Q: A histidine sits amid the helical part of this site, with phenylalanines and acidic residues around it and a strand nearby. What protein is this, and what is the binder?

A: The target is a type II toxin-antitoxin system RelE/ParE family toxin from the Bacteroidota/Chlorobiota group, possibly one domain of it, and the binder is a nanobody. All structures and effects on binding here are computed, not measured.

Q: These are the starting sequences, numbered sequentially rather than by an antibody scheme.

Target: MSNLRKPIKVRLLKEAEEYFFAQSEKVQVKFHLAFDKVEAGHKGKWFEKLKGTDGLYEFRQSDHQKFYRVFAFWDSEERNTLIIGTHGFDKKSNKTPRKEIRKAEQIKRKYFETKISIK

Nanobody: QVQLQESGGGLVQAGDSLRLSCTTSGSISRIYAMGWFRQAPGEEREFGASIIGGGYTKYADSVKGRFTISRDNAKNTVYLQMNSLKAEDTAVYYCAAFVRFTWFEVEEVDYWGQGTQVTVSS

Modelled complex:
């Protein structure tokens, strides 16, 4: 039996999707390229784990005006390994705001609670 | 309330080129991506090509290098230029629109066109 790796797929929850669509087309392309790279198994600074959190990861993009962030977490399913984007925000400092971390962790908990309820 | 209208299909010979068009009309609020899928007789509908609002394109391996997707935002039209056609390209070609982020699977399509037949004889 081969040890085929399950496909990696990025999915954006409602708030992450709303943030994504609020960005310019150029920023959308930057994120889409990052999603494709992560789905292909590539590593880079555009997607890294957040230290001191309950399994949160962060997509990172920037232009000369702003730093863009989308928080995410992993969900291993039967057929796919998912990366679930929780929400996005504009980062204004080097330090990730605790409020955003707590929000992402709440979204993660609700996601898994809802998923168990559905099946 | 989004309608997709394909055109440009037909009967051609192997090696020929053909250009498909897909015009979007109706209440277009937030189309993220447009794409082309195809379905050969007896097969499942499969991804061919896609383009997002910023111009980023993706292609199935079977058509890469031969097909080119492009768009004209002023005309709300997406094109599929098909070069070096082969008999195995024979299929109904469907325009697709996505209003959500997706990785271009059939199940994620929000709007379909009616399809246009492309037949490539050898």
């Amino acid at each position: 039996m081969s040890n085929l790796r399950k496909p990696i797929k990025v999915r954006l929850l409602k708030e992450a999707e709303e943030y994504f669509f609020a960005q310019s087309e150029k920023v959308q392309v930057k994120f889409h390229l990052a999603f494709d790279k992560v789905e292909a198994g590539h590593k880079g600074k555009w997607f890294e784990k957040l230290k001191g959190t309950d399994g949160l990861y962060e997509f990172r993009q920037s232009d000369h005006q702003k730093f863009y962030r989308v928080f995410a977490f992993w969900d291993s399913e039967e057929r796919n390994t998912l990366i679930i984007g929780t929400h996005g925000f504009d980062k204004k400092s080097n330090k990730t705001p605790r409020k955003e971390i707590r929000k992402a962790e709440q979204i993660k908990r609700k996601y898994f609670e809802t998923k168990i309820s559905i099946k | 309330q989004v309608q997709l209208q394909e055109s440009g299909g037909g009967l051609v010979q192997a090696g020929d080129s053909l250009r498909l068009s897909c015009t979007t009309s109706g209440s277009i609020s937030r189309i993220y991506a447009m794409g082309w899928f195809r379905q050969a007789p007896g097969e499942e509908r499969e991804f061919g090509a896609s383009i997002i609002g910023g111009g980023y394109t993706k292609y199935a391996d079977s058509v890469k290098g031969r097909f080119t997707i492009s768009r004209d935002n002023a005309k709300n039209t997406v094109y599929l230029q098909m070069n070096s056609l082969k008999a195995e390209d024979t299929a109904v070609y469907y325009c697709a629109a996505f209003v959500r982020f997706t990785w271009f699977e059939v199940e994620e399509v929000d709007y379909w066109g009616q399809g246009t037949q492309v037949t490539v004889s050898s």

How do they meet?

A: The binder's Tyr32 in CDR1, Ile52 and Tyr56 in CDR2, and Phe101 and Phe104 in CDR3 surround that histidine, the target's His32. The binder's Trp103 lies along the strand. Salt bridges join the binder's Lys58, Arg100, Glu105 and Glu108 to the target's Asp36, Glu17, Lys9 and Arg11, respectively. Mutations always refer to the binder, and each round is compared with the working design, the best so far.

Q: What does Y32F do in the first round?

A: It is expected to hurt. The binder's Tyr32 rests against the target's Phe20, Phe21 and His32 and hydrogen-bonds to the histidine. Phenylalanine keeps the ring but lacks the hydroxyl, so that bond probably matters here, although the variant has no reliable pose to confirm it.

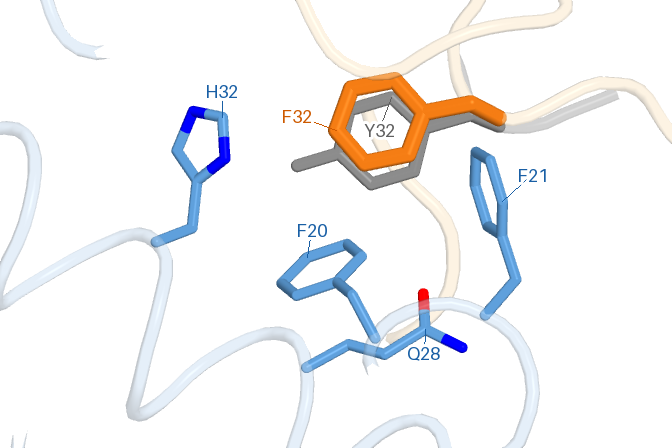
Y32F beside the target's Phe20, Phe21 and His32, with the old side chain gray, the new one orange and target residues blue. The close-ups each come from a single predicted structure, whose polar contacts are dashed; the description keeps to bonds found in a majority of the models.

Q: And Y56M, in CDR2?

A: This mutation is expected to hurt badly. The binder's Tyr56 covers the target's Val29, His32 and Leu33 while hydrogen-bonding to Asp36. The variant cannot be placed with confidence, but methionine offers neither a flat ring nor a hydroxyl, so hydrophobicity alone seems insufficient.

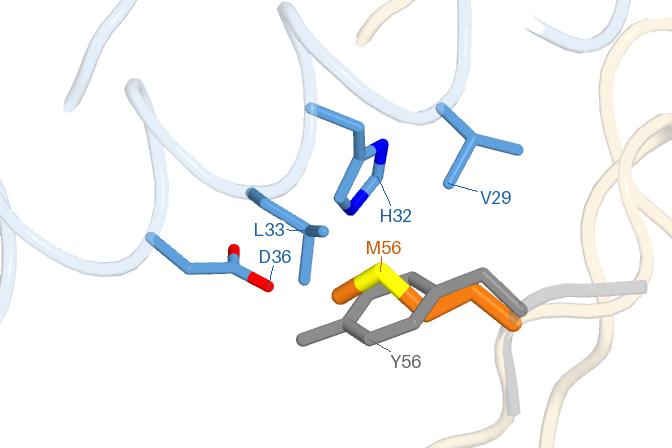
Y56M with the target's Val29, His32, Leu33 and Asp36.

Q: What about R30N, Y32E, Y56D and V99P together?

A: They are expected to hurt severely. The binder's Arg30 has no lasting target contact and Val99 only grazes the target's Phe21, but both contacting tyrosines become acids, one beside the target's Asp36. Lost packing and charge repulsion are plausible causes. No dependable pose emerges, and the blame cannot be divided.

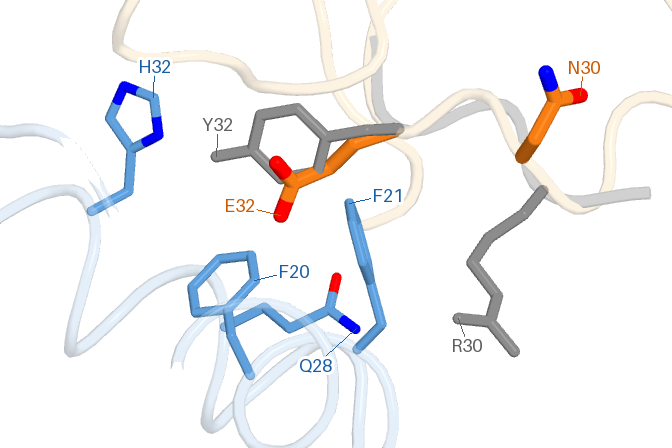
Y32E and R30N laid onto the earlier design's pose, near the target's Phe20, Phe21 and His32.

Q: How does Y56R fare?

A: It is expected to hurt a great deal. Arginine could in principle pair with the target's Asp36, yet no convincing arrangement is found. A flexible, charged chain is presumably a poor substitute for a ring over the target's Val29 and Leu33.

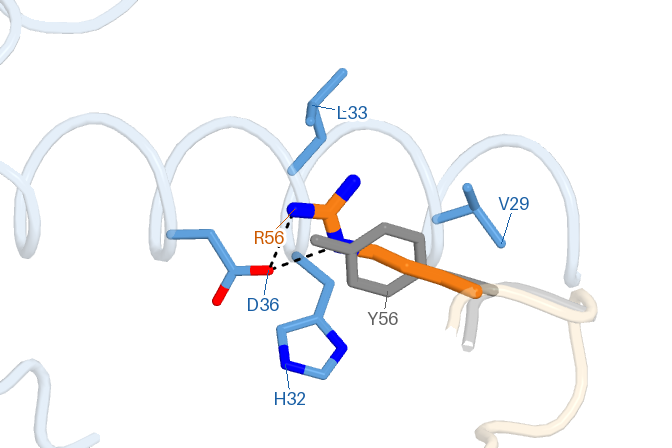
Y56R among the target's Val29, His32, Leu33 and Asp36.

Q: Round five combines Y32S, V99Y, F101L and W103E. What happens?

A: The set is expected to hurt heavily. Besides the binder's Tyr32, it removes Phe101, which touches the target's Val10, Leu12, His32 and Phe35, and Trp103, which spans the target's Lys9 to Arg11. Losing so much aromatic surface may be the cause, but the pose is uncertain. The starting sequence remains the working design.

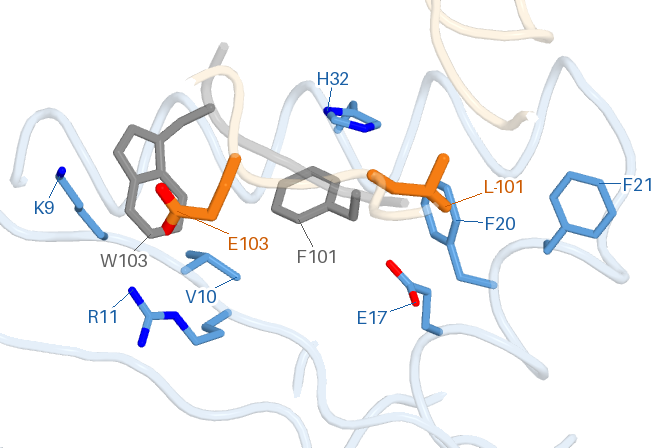
F101L and W103E, with target residues including Lys9, Val10, Arg11 and His32.

Q: What comes of Y32N, G54V, F101V and T102R?

A: Together they are expected to help, and they become the working design. The binder's Thr102 only brushes the target's His32, whereas Arg102 hydrogen-bonds to it, lies against Val10 and Phe35, and forms salt bridges with Asp36 and Glu39. The binder's Val101 keeps contact with the target's Leu12 and shifts toward Glu17, Phe20 and Phe21, with a backbone hydrogen bond to Glu17.

In the other loops, Asn32 retains only the target's Phe21, Val54 makes a backbone hydrogen bond to the target's Glu25, and Tyr56 gains a bond to the backbone of the target's His32. The binder's Ile52, Trp103 and Phe104 lose the target's Val29, Val10 and His32, respectively. Smaller neighbours may make room for the arginine, but this round cannot credit any single mutation.

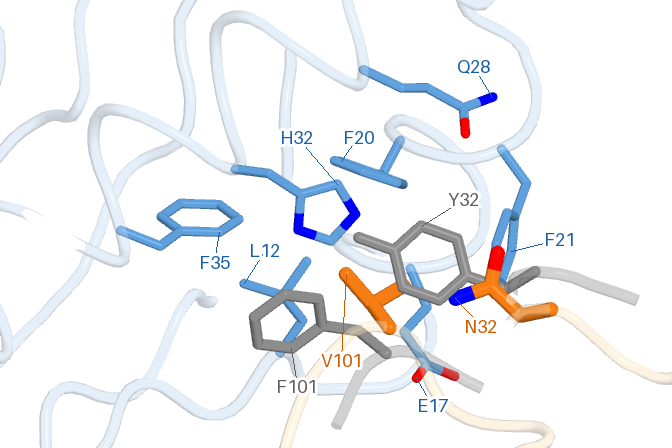
F101V and Y32N near the target's Leu12, Glu17, Phe20, Phe21 and His32.

Q: What is the effect of W103Y?

A: It is expected to hurt, so the tryptophan stays. The binder's Trp103 now leans on the target's Arg11. Tyrosine keeps that contact and adds packing and a backbone hydrogen bond at the target's Val10. However, the binder's Val54 and Tyr56 lose their bonds to the target's Glu25 and His32, so a local gain may be offset in CDR2.

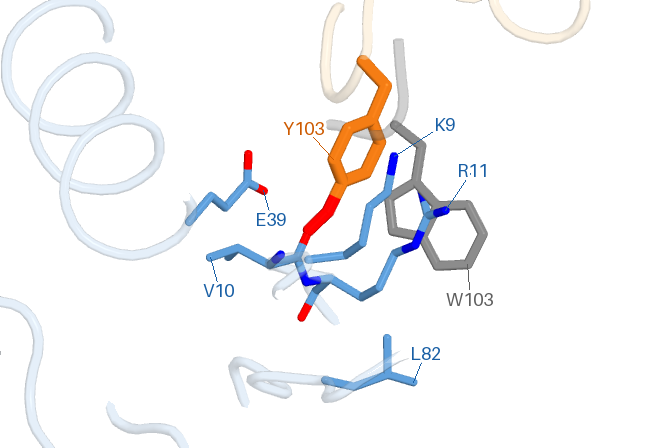
W103Y beside the target's Lys9, Val10, Arg11 and Glu39.

Q: And I52Y, V54R, V99P and V101H as a group?

A: That combination is expected to hurt greatly, and it yields no trustworthy pose. It enlarges the binder's Ile52 beside the target's His32 and puts a polar ring where Val101 meets the target's Leu12, Phe20 and Phe21. Crowding is possible, as is proline distorting CDR3, but the effects cannot be separated.

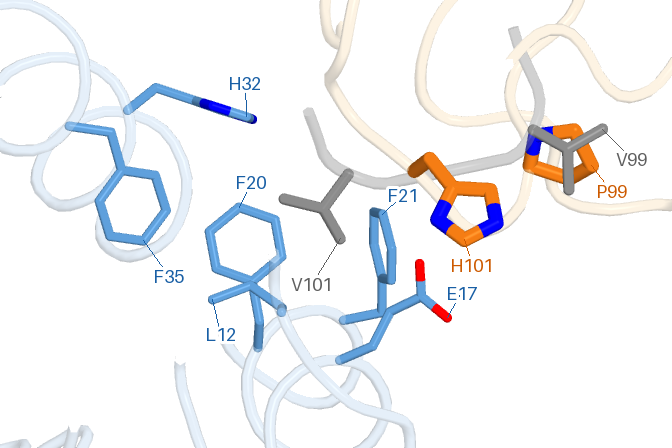
V101H and V99P near the target's Leu12, Glu17, Phe20 and Phe21.

Q: What does V101F do by itself?

A: Restoring the phenylalanine is expected to hurt sharply. It touches the target's Leu12, Phe20 and His32 but gives up valine's contacts with Glu17 and Phe21. The binder's Arg100 also loses its salt bridge to the target's Glu17, and Arg102 leaves the target's Val10. With arginine next door, the ring seems too bulky.

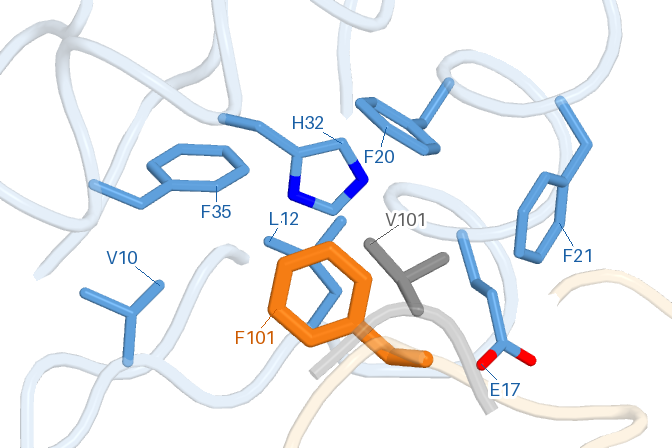
V101F among the target's Leu12, Glu17, Phe20, Phe21 and His32.

Q: Round ten brings N32I, G53S, G55S and Y56T. How does it go?

A: These are expected to hurt considerably, with no settled pose to inspect. The binder's Gly53 and Gly55 only skim the target's Glu25, though glycines may allow the CDR2 turn. Threonine is probably too short to replace Tyr56, in keeping with the single mutations there.

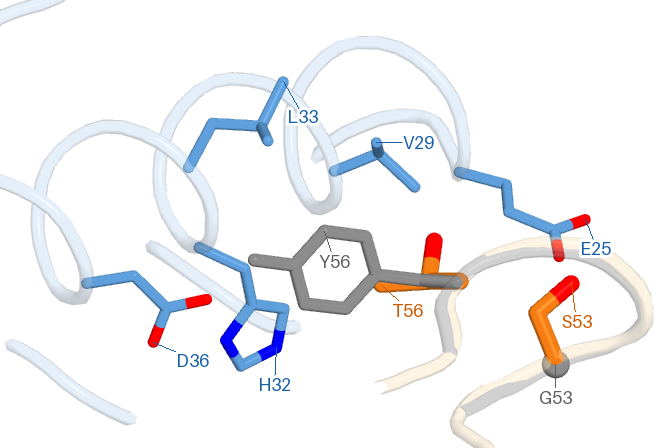
Y56T and G53S laid onto the earlier design's pose, by the target's Glu25, Val29, His32 and Asp36.

Q: What about N32T, G55D, Y56Q and R102N?

A: This group is expected to hurt substantially. The binder loses both Tyr56 and Arg102, which engage the target's His32 and Asp36, and gains an acid near the target's Glu25. Neutral amides cannot form salt bridges or mimic the ring, but without a credible pose the cause remains a guess.

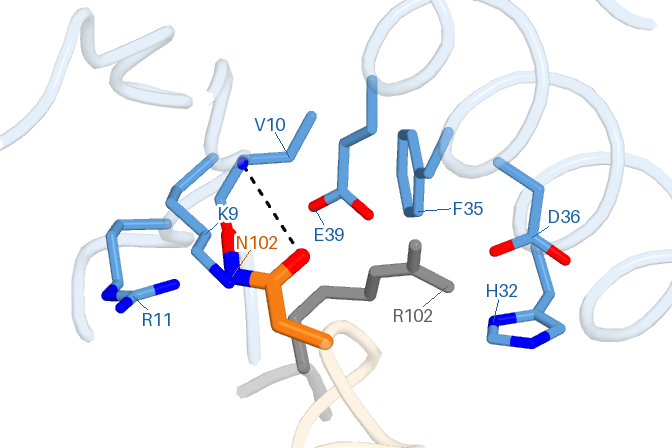
R102N with the target's Val10, His32, Phe35, Asp36 and Glu39.

Q: And G55P, Y56I, K58R and R102E?

A: They too are expected to hurt badly. The binder's Lys58 pairs with the target's Asp36, and arginine preserves that charge. Glutamate at 102, however, would face the target's Asp36 and Glu39. Repulsion could contribute, along with the missing tyrosine and a stiffened turn, though the binding geometry is unresolved.

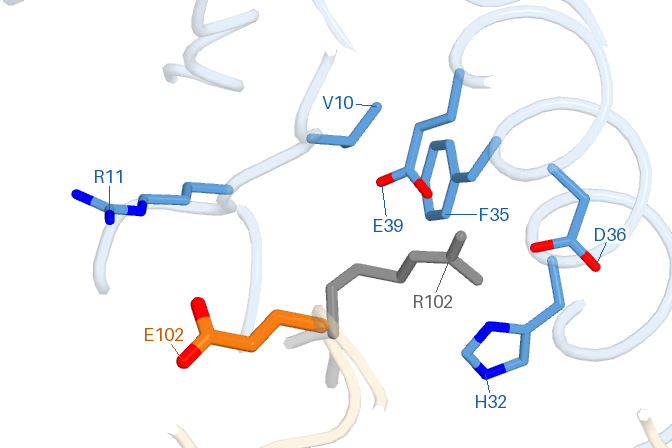
R102E laid onto the earlier design's pose, near the target's His32, Asp36 and Glu39.

Q: What follows from I52N alone?

A: It is expected to make little difference, and it is not carried forward. Isoleucine's packing against the target's His32 becomes a hydrogen bond from asparagine. Meanwhile, the binder's Val54 trades its backbone bond to the target's Glu25 for side-by-side contact with Glu25 and Val29. The exchanges appear to balance.

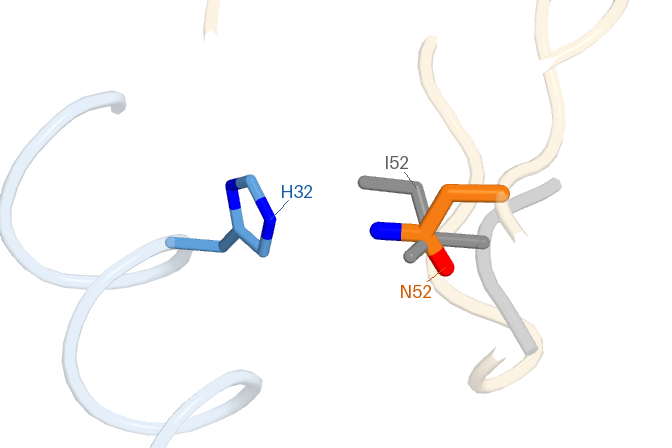
I52N next to the target's His32.

Q: How does R102K compare?

A: Lysine is expected to hurt. It barely reaches the target's His32, and arginine's salt bridges to Asp36 and Glu39 and packing against Val10 and Phe35 all disappear. Positive charge alone seems inadequate here, probably because arginine's broad, flat guanidinium can engage several partners at once.

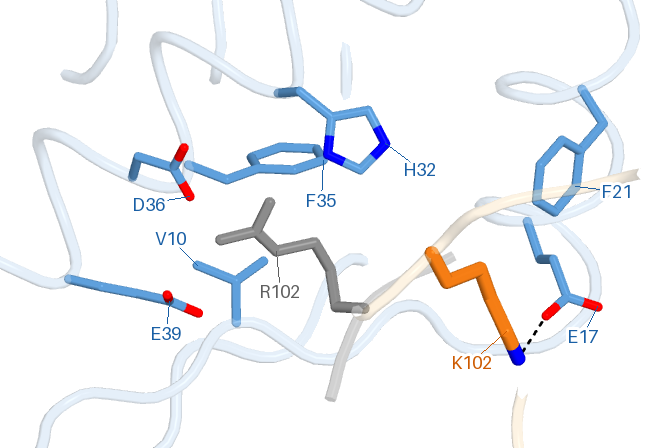
R102K with the target's Val10, His32, Phe35, Asp36 and Glu39.

Q: And V101L?

A: This mutation is expected to hurt markedly. Leucine still touches the target's Leu12, Glu17, Phe20 and Phe21 and adds His32, but the backbone hydrogen bond to Glu17 is absent. The contacts do not fully explain so large a drop. Like phenylalanine, leucine may intrude where the binder's Arg102 meets the histidine.

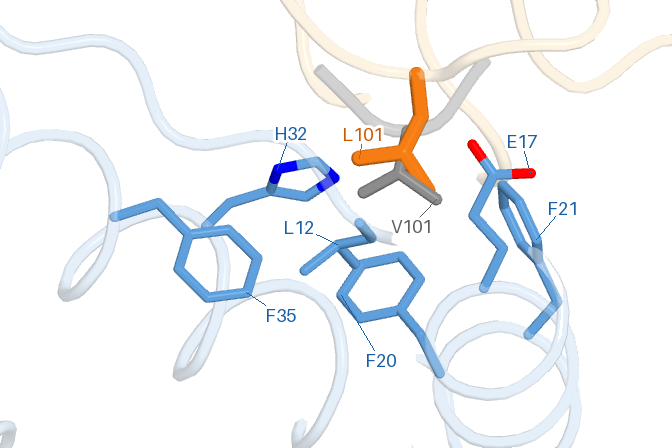
V101L among the target's Leu12, Glu17, Phe20, Phe21 and His32.

Q: What does F104Y do?

A: It is expected to help greatly, and it joins the working design. The binder's Phe104 has no persistent target contact at this stage. Tyrosine settles against the target's Lys9, Arg11 and Glu39, hydrogen-bonding to Glu39 and the backbone of Val10. The added hydroxyl likely anchors the ring at this polar spot, outweighing the lost bond between the binder's Tyr56 and the backbone of the target's His32.

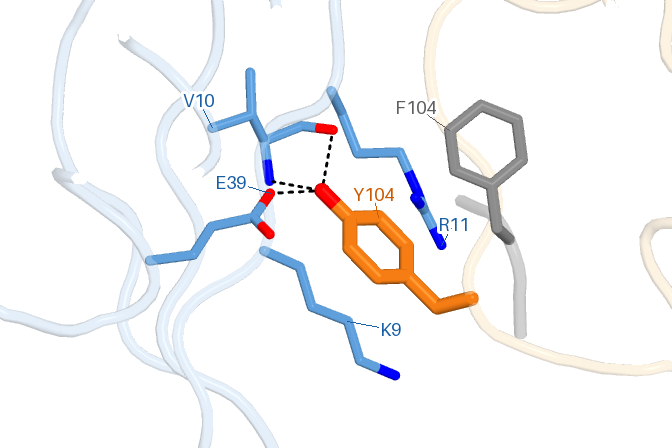
F104Y beside the target's Lys9, Val10, Arg11 and Glu39.

Q: What about N32Y, V101F, R102T and Y104F together?

A: These reversions are expected to hurt severely and are not kept. The binder's Tyr32 and Phe101 regain broad contact around the target's His32, and Trp103 returns to the target's Val10. But Thr102 and Phe104 only graze the histidine, abandoning the target's Glu39, and the binder's Glu108 loses its salt bridge to the target's Arg11. Aromatic packing apparently cannot replace that polar network. Only G54V remains from the earlier gains, so it seems insufficient alone.

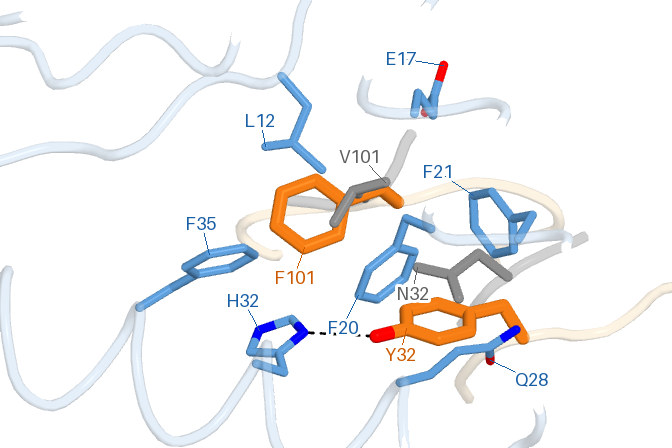
V101F and N32Y near the target's Leu12, Phe20, Phe21 and His32.

Q: Which design is best overall?

A: The one carrying Y32N, G54V, F101V, T102R and F104Y. It is predicted to bind far better than the start, with moderate confidence in the modelled interface.

Final nanobody: QVQLQESGGGLVQAGDSLRLSCTTSGSISRINAMGWFRQAPGEEREFGASIIGVGYTKYADSVKGRFTISRDNAKNTVYLQMNSLKAEDTAVYYCAAFVRVRWYEVEEVDYWGQGTQVTVSS

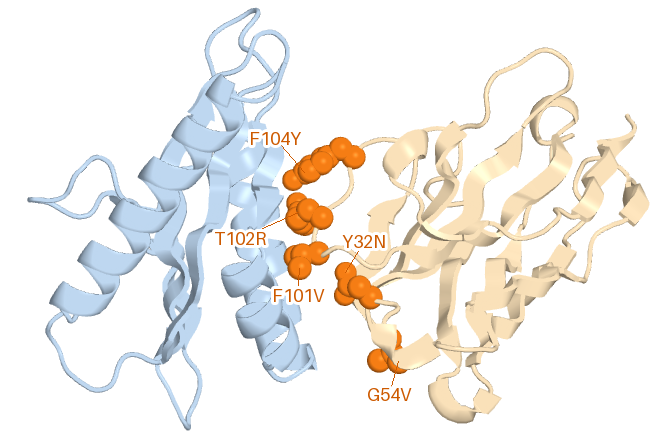
The final complex, with the target pale blue, the binder pale orange and side chains that differ from the start as orange spheres.

Q: What does this target want from a binder?

A: The predictions favor arginine at binder position 102, linking the target's His32, Asp36 and Glu39, and tyrosine at 104, joining Glu39 to the strand. They favor compact valine at 101 against the target's Leu12, Phe20 and Phe21, and tyrosine at 56, covering Val29 and Leu33 while bonding to Asp36. Tryptophan is preferred to tyrosine at 103, and 52 accepts isoleucine or asparagine. The binder's Lys58, Glu105 and Glu108 supply complementary charges, though none is tested alone.

The predictions argue against replacing the binder's Tyr56, substituting even lysine for Arg102, or enlarging position 101 beside that arginine. Acids facing the target's Asp36 and Glu39 also look unpromising, although they appear only in combined mutations.